Minibinder variants against UreE from Corynebacterium glutamicum

The surface this binder covers on the urease accessory protein UreE includes a short helix, an exposed strand edge and several loops, with hydrophobic patches lying among many glutamates. The binder is an 86-residue miniprotein that faces it mainly with its own strands. Every structure here is generated by a model, and every effect on binding is predicted from those structures rather than measured.

Target sequence: MIITAIDTNIYDQPEFVEGRDVIGVRFEDLVLDKRIQRVALSGGEELGLRLNHGHPILREGDVLKADDKTVFVVEIIPTDVLVITPSDIHQMGFVAHSLGNRHLPAQFSKPGELTEKAAMIVQYDHTVVSFLDDHDIEYQRTELVPPIPFRHSGHTH

Starting binder sequence: GREETLRLLRDLKEKGRSRIPFGRWTIYVFIEIMDDDKGEMRPFGLIGVLDADGALVIRISVPFEKDEESARKVWRKVEEVMRIEQ

A model of the two together, with the target as the first chain:
């Protein structure tokens, strides 16, 4: 089966899922802009994408295929992250400078956006956890699909 | 709480979705079926958080067996997200 266009997203039209089983189809971040690719579905079926040149990048929740009982949606493989919540601006400065010296890509959230306190979000790395533990810095490990994937910053490691 | 958990469970079982407006965000919960870490197709509570512009800013998946216990775990994650917005 060949898909030539993506017209529906479950976050734009949430009612689309009613009466249907929603099946996630995992995509790595680096393939979201590939117009031509083959995608394995559960059970061994294969889906072909042949999207027009200029088609937008695949988004979380894009509907790849649907019938009256089932909808297959894009699930971007989540980034395993550390959500770091320093106790004050001084500690945030210390953490951001220390981790920035490692050239770690980071995103920052304001108090009340992701956490009650301001947060620094980096990819999970056990050496970062060791650093945070050694300095008694609060953090939580979780999985996020960030608004701008770390890879799409144009600087991969 | 239990009341919100049962409401979430009912929404998911009846509509496959729940919509939770919260401040400038909108939180959606869907049931999404995908491979677990053993390769078995299992249902998950898919939590997606949209900002005021409709951009997805958070996505979390929590195992969900369409029962009250797993719905409580999904609701706990929704509450964690809500504490962030506060």
């Amino acid at each position: 089966m060949i898909i030539t266009a993506i017209d529906t997203n479950i976050y734009d039209q949430p009612e689309f899922v009613e009466g249907r089983d929603v099946i996630g189809v995992r995509f790595e971040d680096l393939v979201l802009d590939k117009r031509i690719q083959r995608v394995a579905l559960s059970g061994g079926e294969e889906l072909g994408l042949r999207l027009n040149h200029g088609h937008p990048i695949l988004r979380e929740g894009d509907v790849l295929k649907a019938d009256d009982k089932t909808v297959f949606v894009v699930e971007i493989i989540p980034t395993d992250v550390l959500v770091i919540t320093p106790s004050d601006i001084h500690q945030m400065g210390f953490v951001a400078h220390s981790l920035g010296n490692r050239h770690l890509p980071a995103q920052f959230s304001k108090p009340g956006e992701l956490t009650e306190k301001a947060a620094m979000i980096v990819q999970y790395d056990h050496t970062v956890v060791s650093f945070l533990d050694d300095h008694d810095i609060e953090y939580q490990r979780t999985e996020l699909v960030p608004p701008i994937p770390f890879r799409h910053s144009g600087h991969t490691h | 709480g239990r009341e919100e958990t049962l409401r979430l469970l009912r929404d998911l079982k009846e509509k496959g979705r729940s919509r939770i407006p919260f401040g400038r965000w909108t939180i959606y919960v869907f049931i999404e079926i995908m491979d677990d870490d053993k390769g078995e197709m299992r249902p998950f509570g898919l939590i997606g958080v949209l900002d005021a512009d409709g951009a997805l800013v958070i996505r979390i998946s929590v195992p969900f067996e369409k029962d009250e216990e797993s719905a409580r775990k999904v609701w706990r994650k929704v509450e964690e997200v809500m504490r962030i917005e506060q």

Each candidate makes one or more replacements in the incumbent, the best binder so far, and is compared with it.

The first candidate combines L56F and I84S. Binder Leu56, in a loop, rests against target Tyr11 and Glu60, while Ile84, in the second helix, grazes the target's Gly112–Leu114 loop. The candidate ranks worse. Phe56 reaches only the same partners, and Ser84 makes no lasting contact. Extra bulk at one site or lost hydrophobic surface at the other could be responsible.

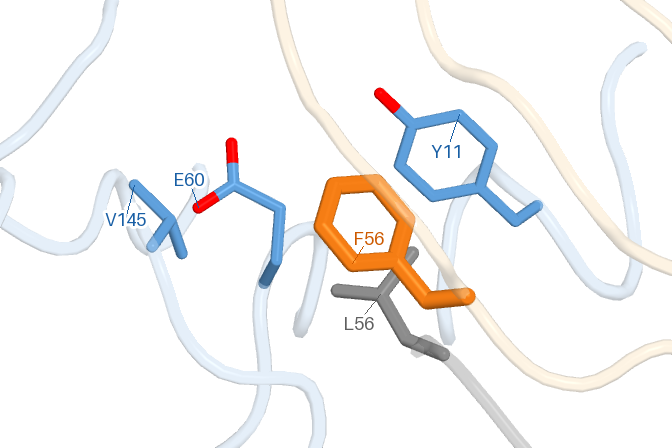
L56F beside target Tyr11, Glu60 and Val145, with the old side chain gray, the new one orange and target residues blue. Here and below, any dashes link polar atoms that lie close in one sampled model; the text goes by what most predictions agree on, which may be fewer bonds.

Next come I31S, I60T and E85I. On the binder's strands, Ile31 brushes target Val22 and Ile60 has no steady partner, while helical Glu85 lightly touches target Gly112 and Glu113. This version ranks better and becomes the incumbent. Thr60 hydrogen-bonds to target Glu143, Ile85 grazes target Leu114, and Ser31 stays near Val22. The new hydrogen bond and the removal of an acid near Glu113 are plausible contributors, though neither is tested alone.

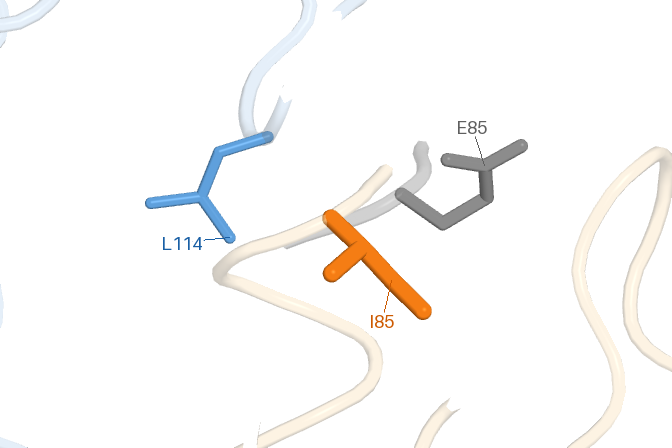
E85I near target Leu114, with the old binder laid onto the new pose.

R17Y and Y28L alter the binder's first and second strands. Arg17 lies along target Pro14, Glu15, Val17 and Glu18, forming a salt bridge with the last, and Tyr28 covers target Tyr11 and Pro14. The ranking is about the same, so neither is kept. Both new side chains retain their predecessors' neighbors, and packing by the Tyr17 ring may offset the lost salt bridge.

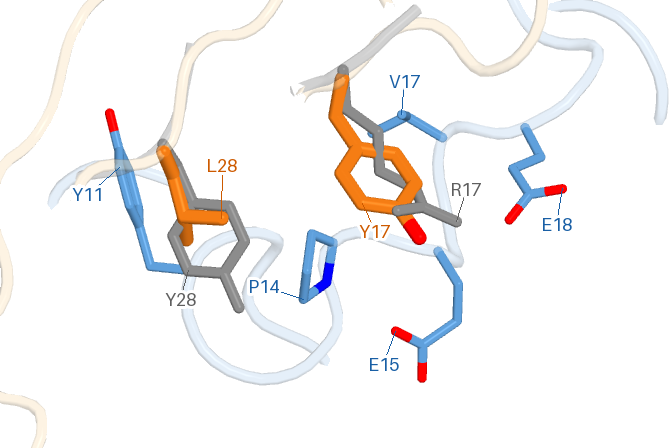
R17Y and Y28L with target Tyr11, Pro14, Glu15, Val17 and Glu18.

Y28L alone replaces the binder ring that sits on target Tyr11 and Pro14. It ranks roughly level with the incumbent, which stays. Leu28 touches both residues, suggesting that an aliphatic side chain can supply enough hydrophobic surface in this background.

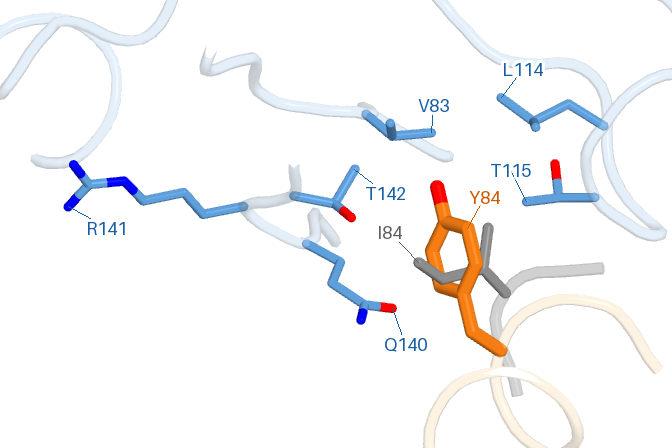
I84Y among target Val83, Leu114, Thr115, Gln140, Arg141 and Thr142.



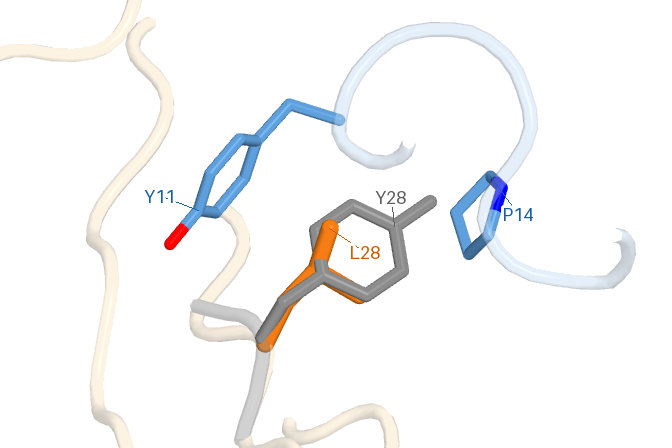
Y28L beside target Tyr11 and Pro14.

M34L changes a second-strand methionine that contacts target Gly24 and Glu75. By the model, binding is about as likely as before, and Met34 stays. Leu34 shifts to target Arg26, apparently trading one surface contact for another of similar value.

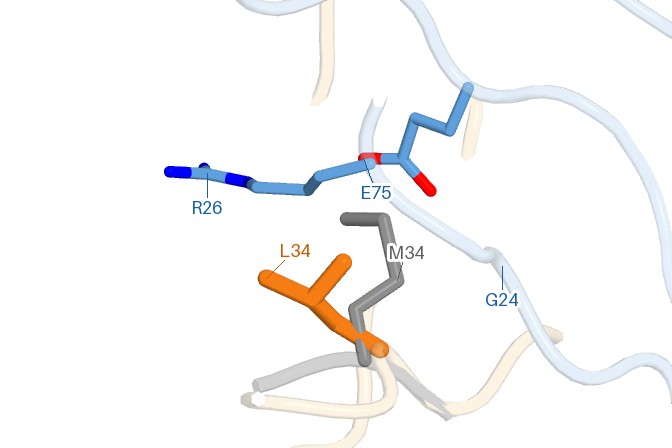
M34L with target Gly24, Arg26 and Glu75.

F30V is paired with M41S. Binder Phe30 lies against target Ile10, Tyr11, Pro14 and Val17, and Met41, on the third strand, against target Ser42. The pair ranks far worse. Val30 keeps Ile10 and Tyr11 and meets target Val22, but loses Pro14 and Val17. Binder Arg17 also loses most of its contacts, and Ser41 scarcely reaches Ser42. Valine is probably too short for this patch, although F30V is never isolated.

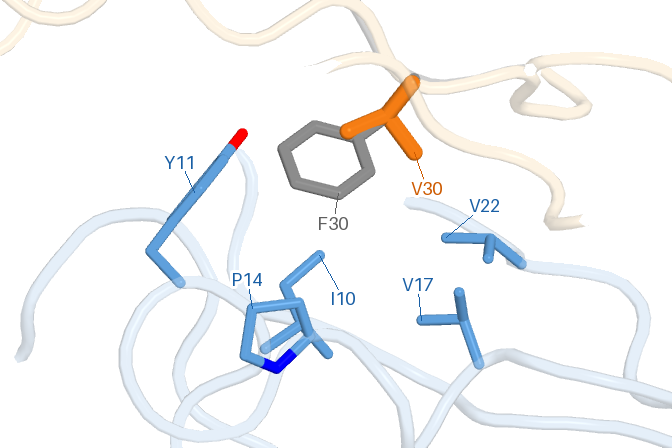
F30V among target Ile10, Tyr11, Pro14, Val17 and Val22.

R17Y by itself replaces the binder arginine that runs along the target helix and pairs with Glu18. It ranks slightly better and is carried forward. Tyr17 touches the same four target residues, and binder Arg59 gains a backbone hydrogen bond with target Glu143. A broad ring may suit Pro14 and Val17 a little better than a flexible charged chain does.

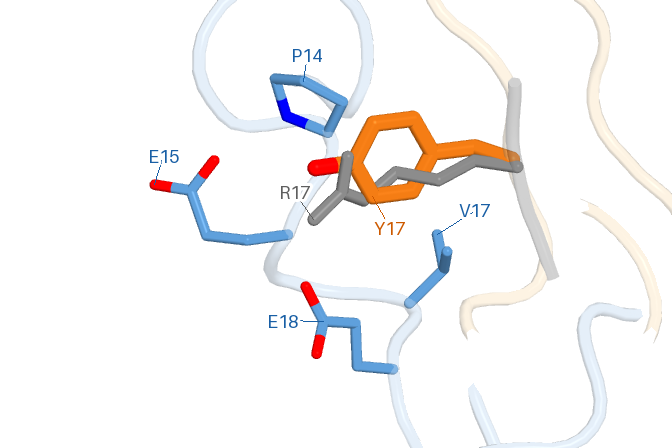
R17Y against target Pro14, Glu15, Val17 and Glu18.

E32H replaces a second-strand glutamate that touches target Val22 and sits close to the like charge of target Glu75. The ranking hardly moves, and the incumbent stands. His32 contacts target Val22, Ile23, Gly24 and Val73 and hydrogen-bonds to the Gly24 backbone. Contacts lost by binder Met41 and Leu46 may cancel these gains.

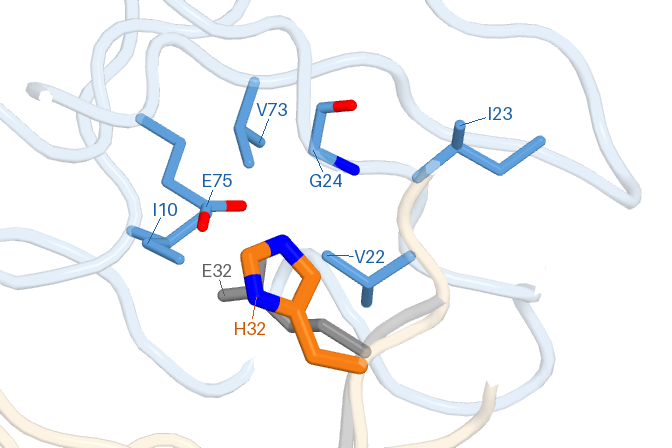
E32H with target Ile10, Val22, Ile23, Gly24, Val73 and Glu75.

E32I and M34L change two binder residues that both touch target Glu75, with Glu32 also on Val22 and Met34 on Gly24. This candidate ranks about the same and is set aside. Ile32 keeps only Val22, and Leu34 only Glu75. Relief of charge repulsion may be balanced by sparser packing.

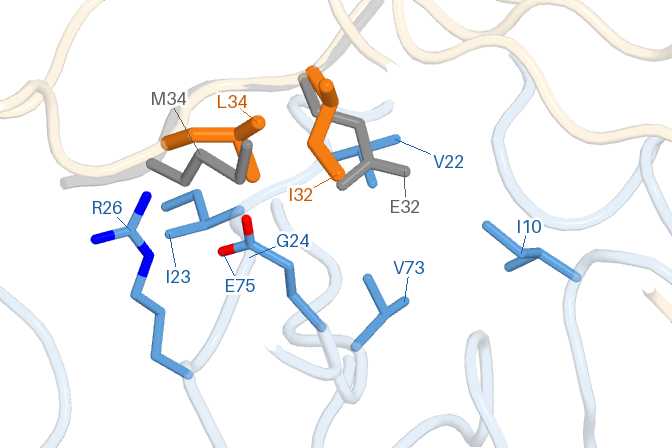
E32I and M34L near target Val22, Gly24, Arg26 and Glu75.

I84F enlarges a helical binder residue that now rests on target Gln140 and Thr142. The model finds this candidate less likely to bind. Phe84 reaches target Val83 and Thr115 and keeps Gln140, but leaves Thr142, and binder Thr60 loses its hydrogen bond to target Glu143. The ring may be displacing the nearby interface.

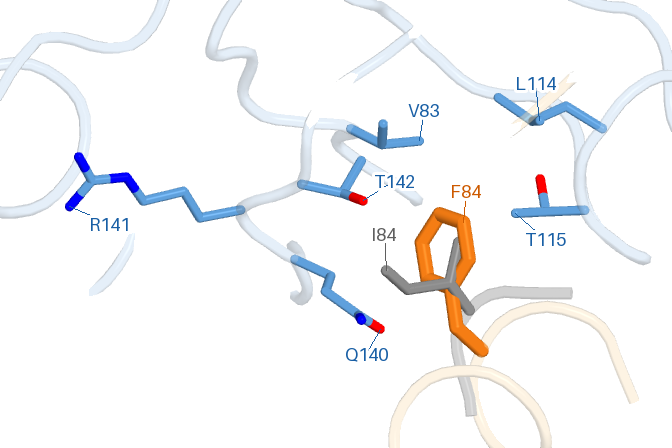
I84F among target Val83, Leu114, Thr115, Gln140, Arg141 and Thr142.

Y28L and E32I together replace the binder tyrosine on target Tyr11 and Pro14 and the glutamate by target Val22 and Glu75. The combination ranks worse. Leu28 keeps its partners and Ile32 meets target Val22 and Gly24, but binder Trp25 and Val57 both lose target Leu114. Each replacement is tolerated in other candidates, and their local contacts do not explain the drop.

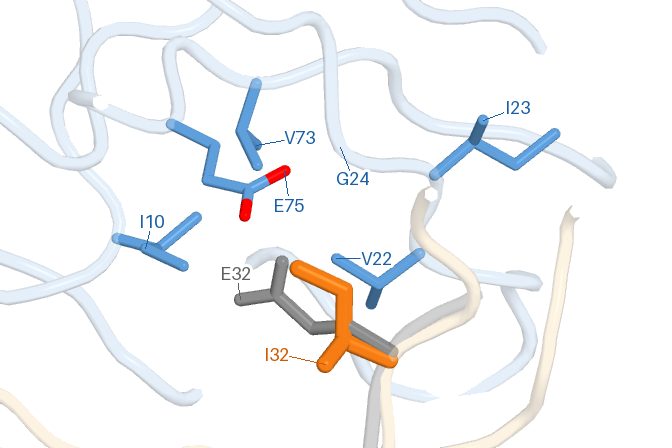
E32I with target Ile10, Val22, Ile23, Gly24, Val73 and Glu75.

Another candidate joins E32I to D51N. Binder Glu32 lies by target Val22 and Glu75, while Asp51, in a loop, has no stable target contact. It ranks better, and both replacements enter the incumbent. Ile32 sits on target Val22 and Gly24, and Asn51 hydrogen-bonds to the backbone of target Glu113. Binder Arg24 gains a salt bridge with target Glu116, and Trp25 covers more of that loop. Shedding two negative charges plausibly suits this acidic surface. Since E32I brings no gain in its other pairings, Asn51 may matter more, but it is not tested alone.

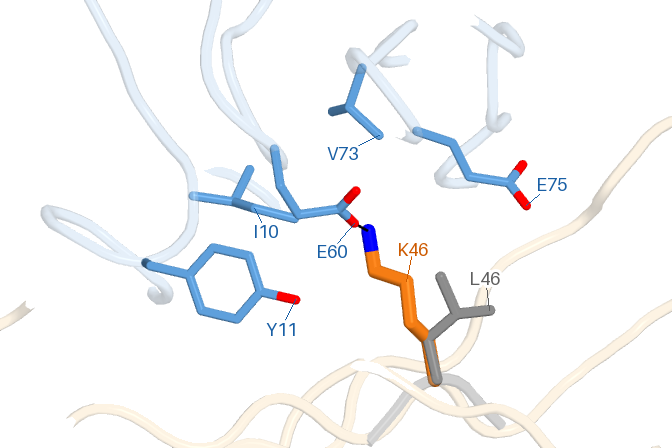
L46K near target Ile10, Tyr11, Glu60, Val73 and Glu75.



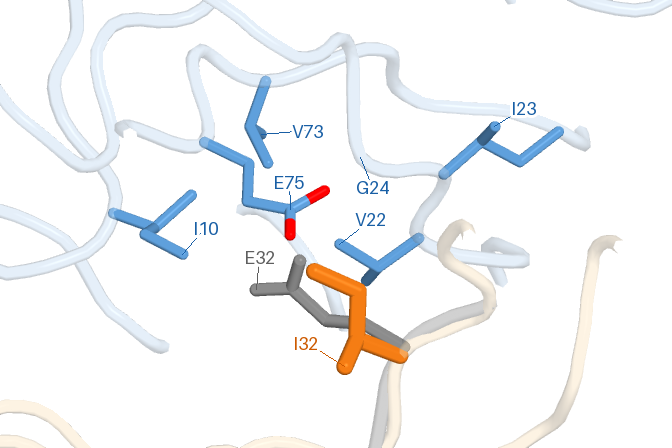
E32I beside target Ile10, Val22, Ile23, Gly24, Val73 and Glu75.

W25F, M34L and A55N follow. Binder Trp25, on the second strand, spans target Gly112 through Glu116 and hydrogen-bonds to Glu116. Met34 touches target Glu75, and loop residue Ala55 has no steady partner. By the model, this candidate is far less likely to bind. Phe25 retains only Glu113 and Leu114, Leu34 stays on Glu75, and Asn55 finds no partner. Binder Arg59 and Thr60 also lose their hydrogen bonds to target Glu143. The smaller ring, lacking the indole NH, is a likely cause, though the other replacements may contribute.

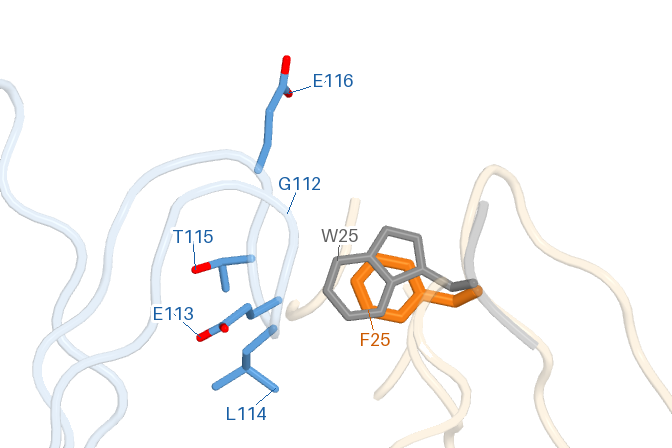
W25F against target Gly112, Glu113, Leu114, Thr115 and Glu116.

S31R lengthens a second-strand binder residue that just reaches target Val22. The rank is essentially unchanged, and Ser31 remains. Arg31 only skims target Arg20, Asp21 and Val22, consistent with a position at the rim of the interface.

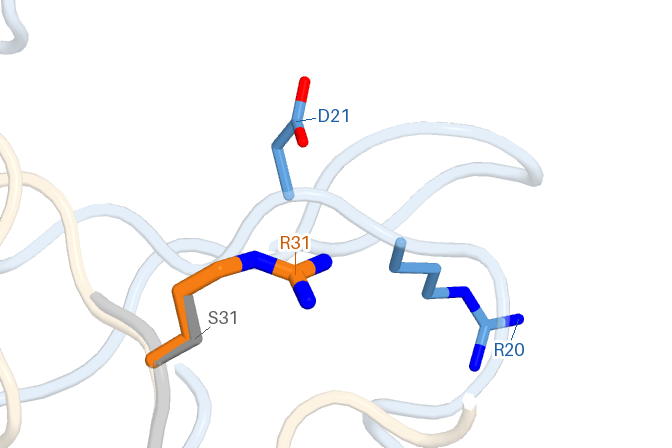
S31R near target Arg20 and Asp21.

R24N, M41L and L50Y change the binder loop arginine paired with target Glu116 and two third-strand residues, Met41 on target Ser42 and Leu50 on target Tyr11. The result ranks about even with the incumbent and is not adopted. Asn24 loses the salt bridge, Leu41 grazes Ser42, and binder Trp25 loses some contacts, including its hydrogen bond. Tyr50 keeps Tyr11 and adds a hydrogen bond to the target's Arg59, which may compensate.

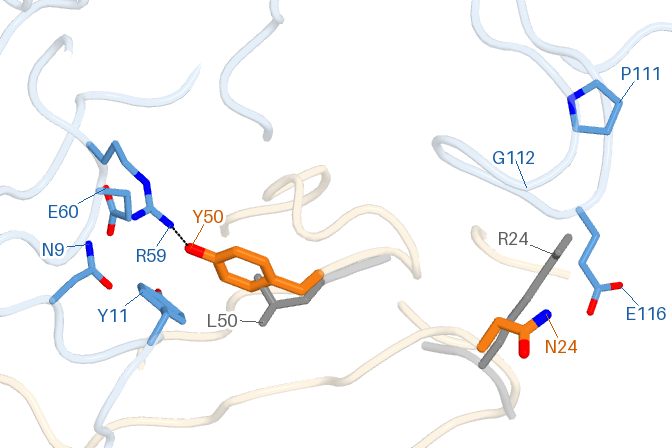
L50Y and R24N with target Asn9, Tyr11, Arg59, Glu60, Pro111, Gly112 and Glu116.

R59N shortens the binder's own Arg59, on the fourth strand. The arginine forms a salt bridge with target Glu60, touches Val145 and hydrogen-bonds to the backbones of Ile76 and Glu143. The candidate ranks worse. Asn59 hydrogen-bonds to target Tyr11, Glu60 and the Val145 backbone, but these neutral contacts seem not to replace arginine's charge and reach.

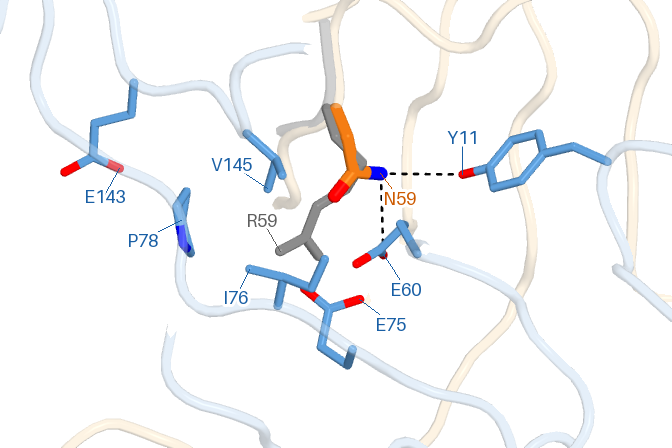
R59N among target Tyr11, Glu60, Glu75, Ile76, Pro78, Glu143 and Val145.

Two further candidates belong earlier in the series. Just before Y28L alone, one combines F30V, T60Y and I84Y, replacing binder Phe30 on the target's Ile10–Val17 patch, Thr60 on target Glu143, and Ile84 on target Gln140 and Thr142. It ranks far worse, and the model cannot place it reliably, so no new contacts can be read. Just before the E32I and D51N pair, L46K replaces a third-strand leucine touching target Glu75. It ranks about the same and is not kept. Lys46 forms a salt bridge with target Glu60, perhaps only repaying the lost packing.

The best design overall carries R17Y, I31S, E32I, D51N, I60T and E85I. It ranks far better than the start, and its interface is predicted with confidence.

Final binder sequence: GREETLRLLRDLKEKGYSRIPFGRWTIYVFSIIMDDDKGEMRPFGLIGVLNADGALVIRTSVPFEKDEESARKVWRKVEEVMRIIQ

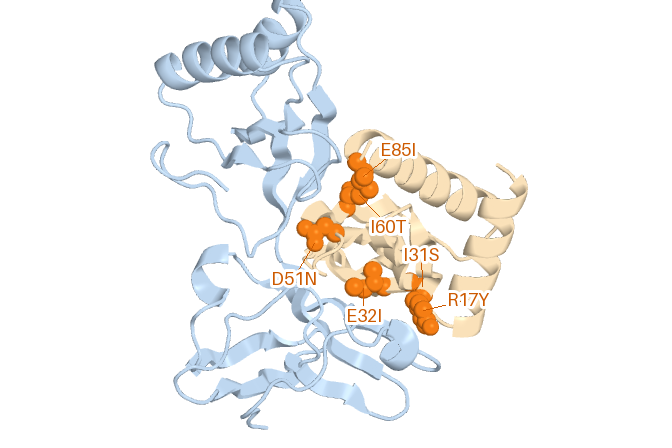
The final complex, with the target pale blue, the binder pale orange and side chains that differ from the start as orange spheres.

The predictions favor large aromatic residues at two binder positions: Phe30 on the patch around target Tyr11 and Pro14, and Trp25 along the target's Gly112–Glu116 loop. Both are inferred from candidates with several replacements. They also favor a long positive side chain at binder position 59, facing target Glu60, and slightly prefer tyrosine at 17. Binder Ile33 pairs its backbone with the target strand at Val22 and Gly24. The better-ranked combinations put neutral residues in place of acids at 32, 51 and 85, and a small hydrogen-bonding side chain at 60.

Binder positions 31 and 34 appear tolerant, while leucine at 28 depends on its context. The predictions argue against shrinking binder residues 25, 30 or 59 and against an aromatic ring in place of Ile84. Although this target surface is acidic, adding positive charge at 31 or 46 brings no predicted gain.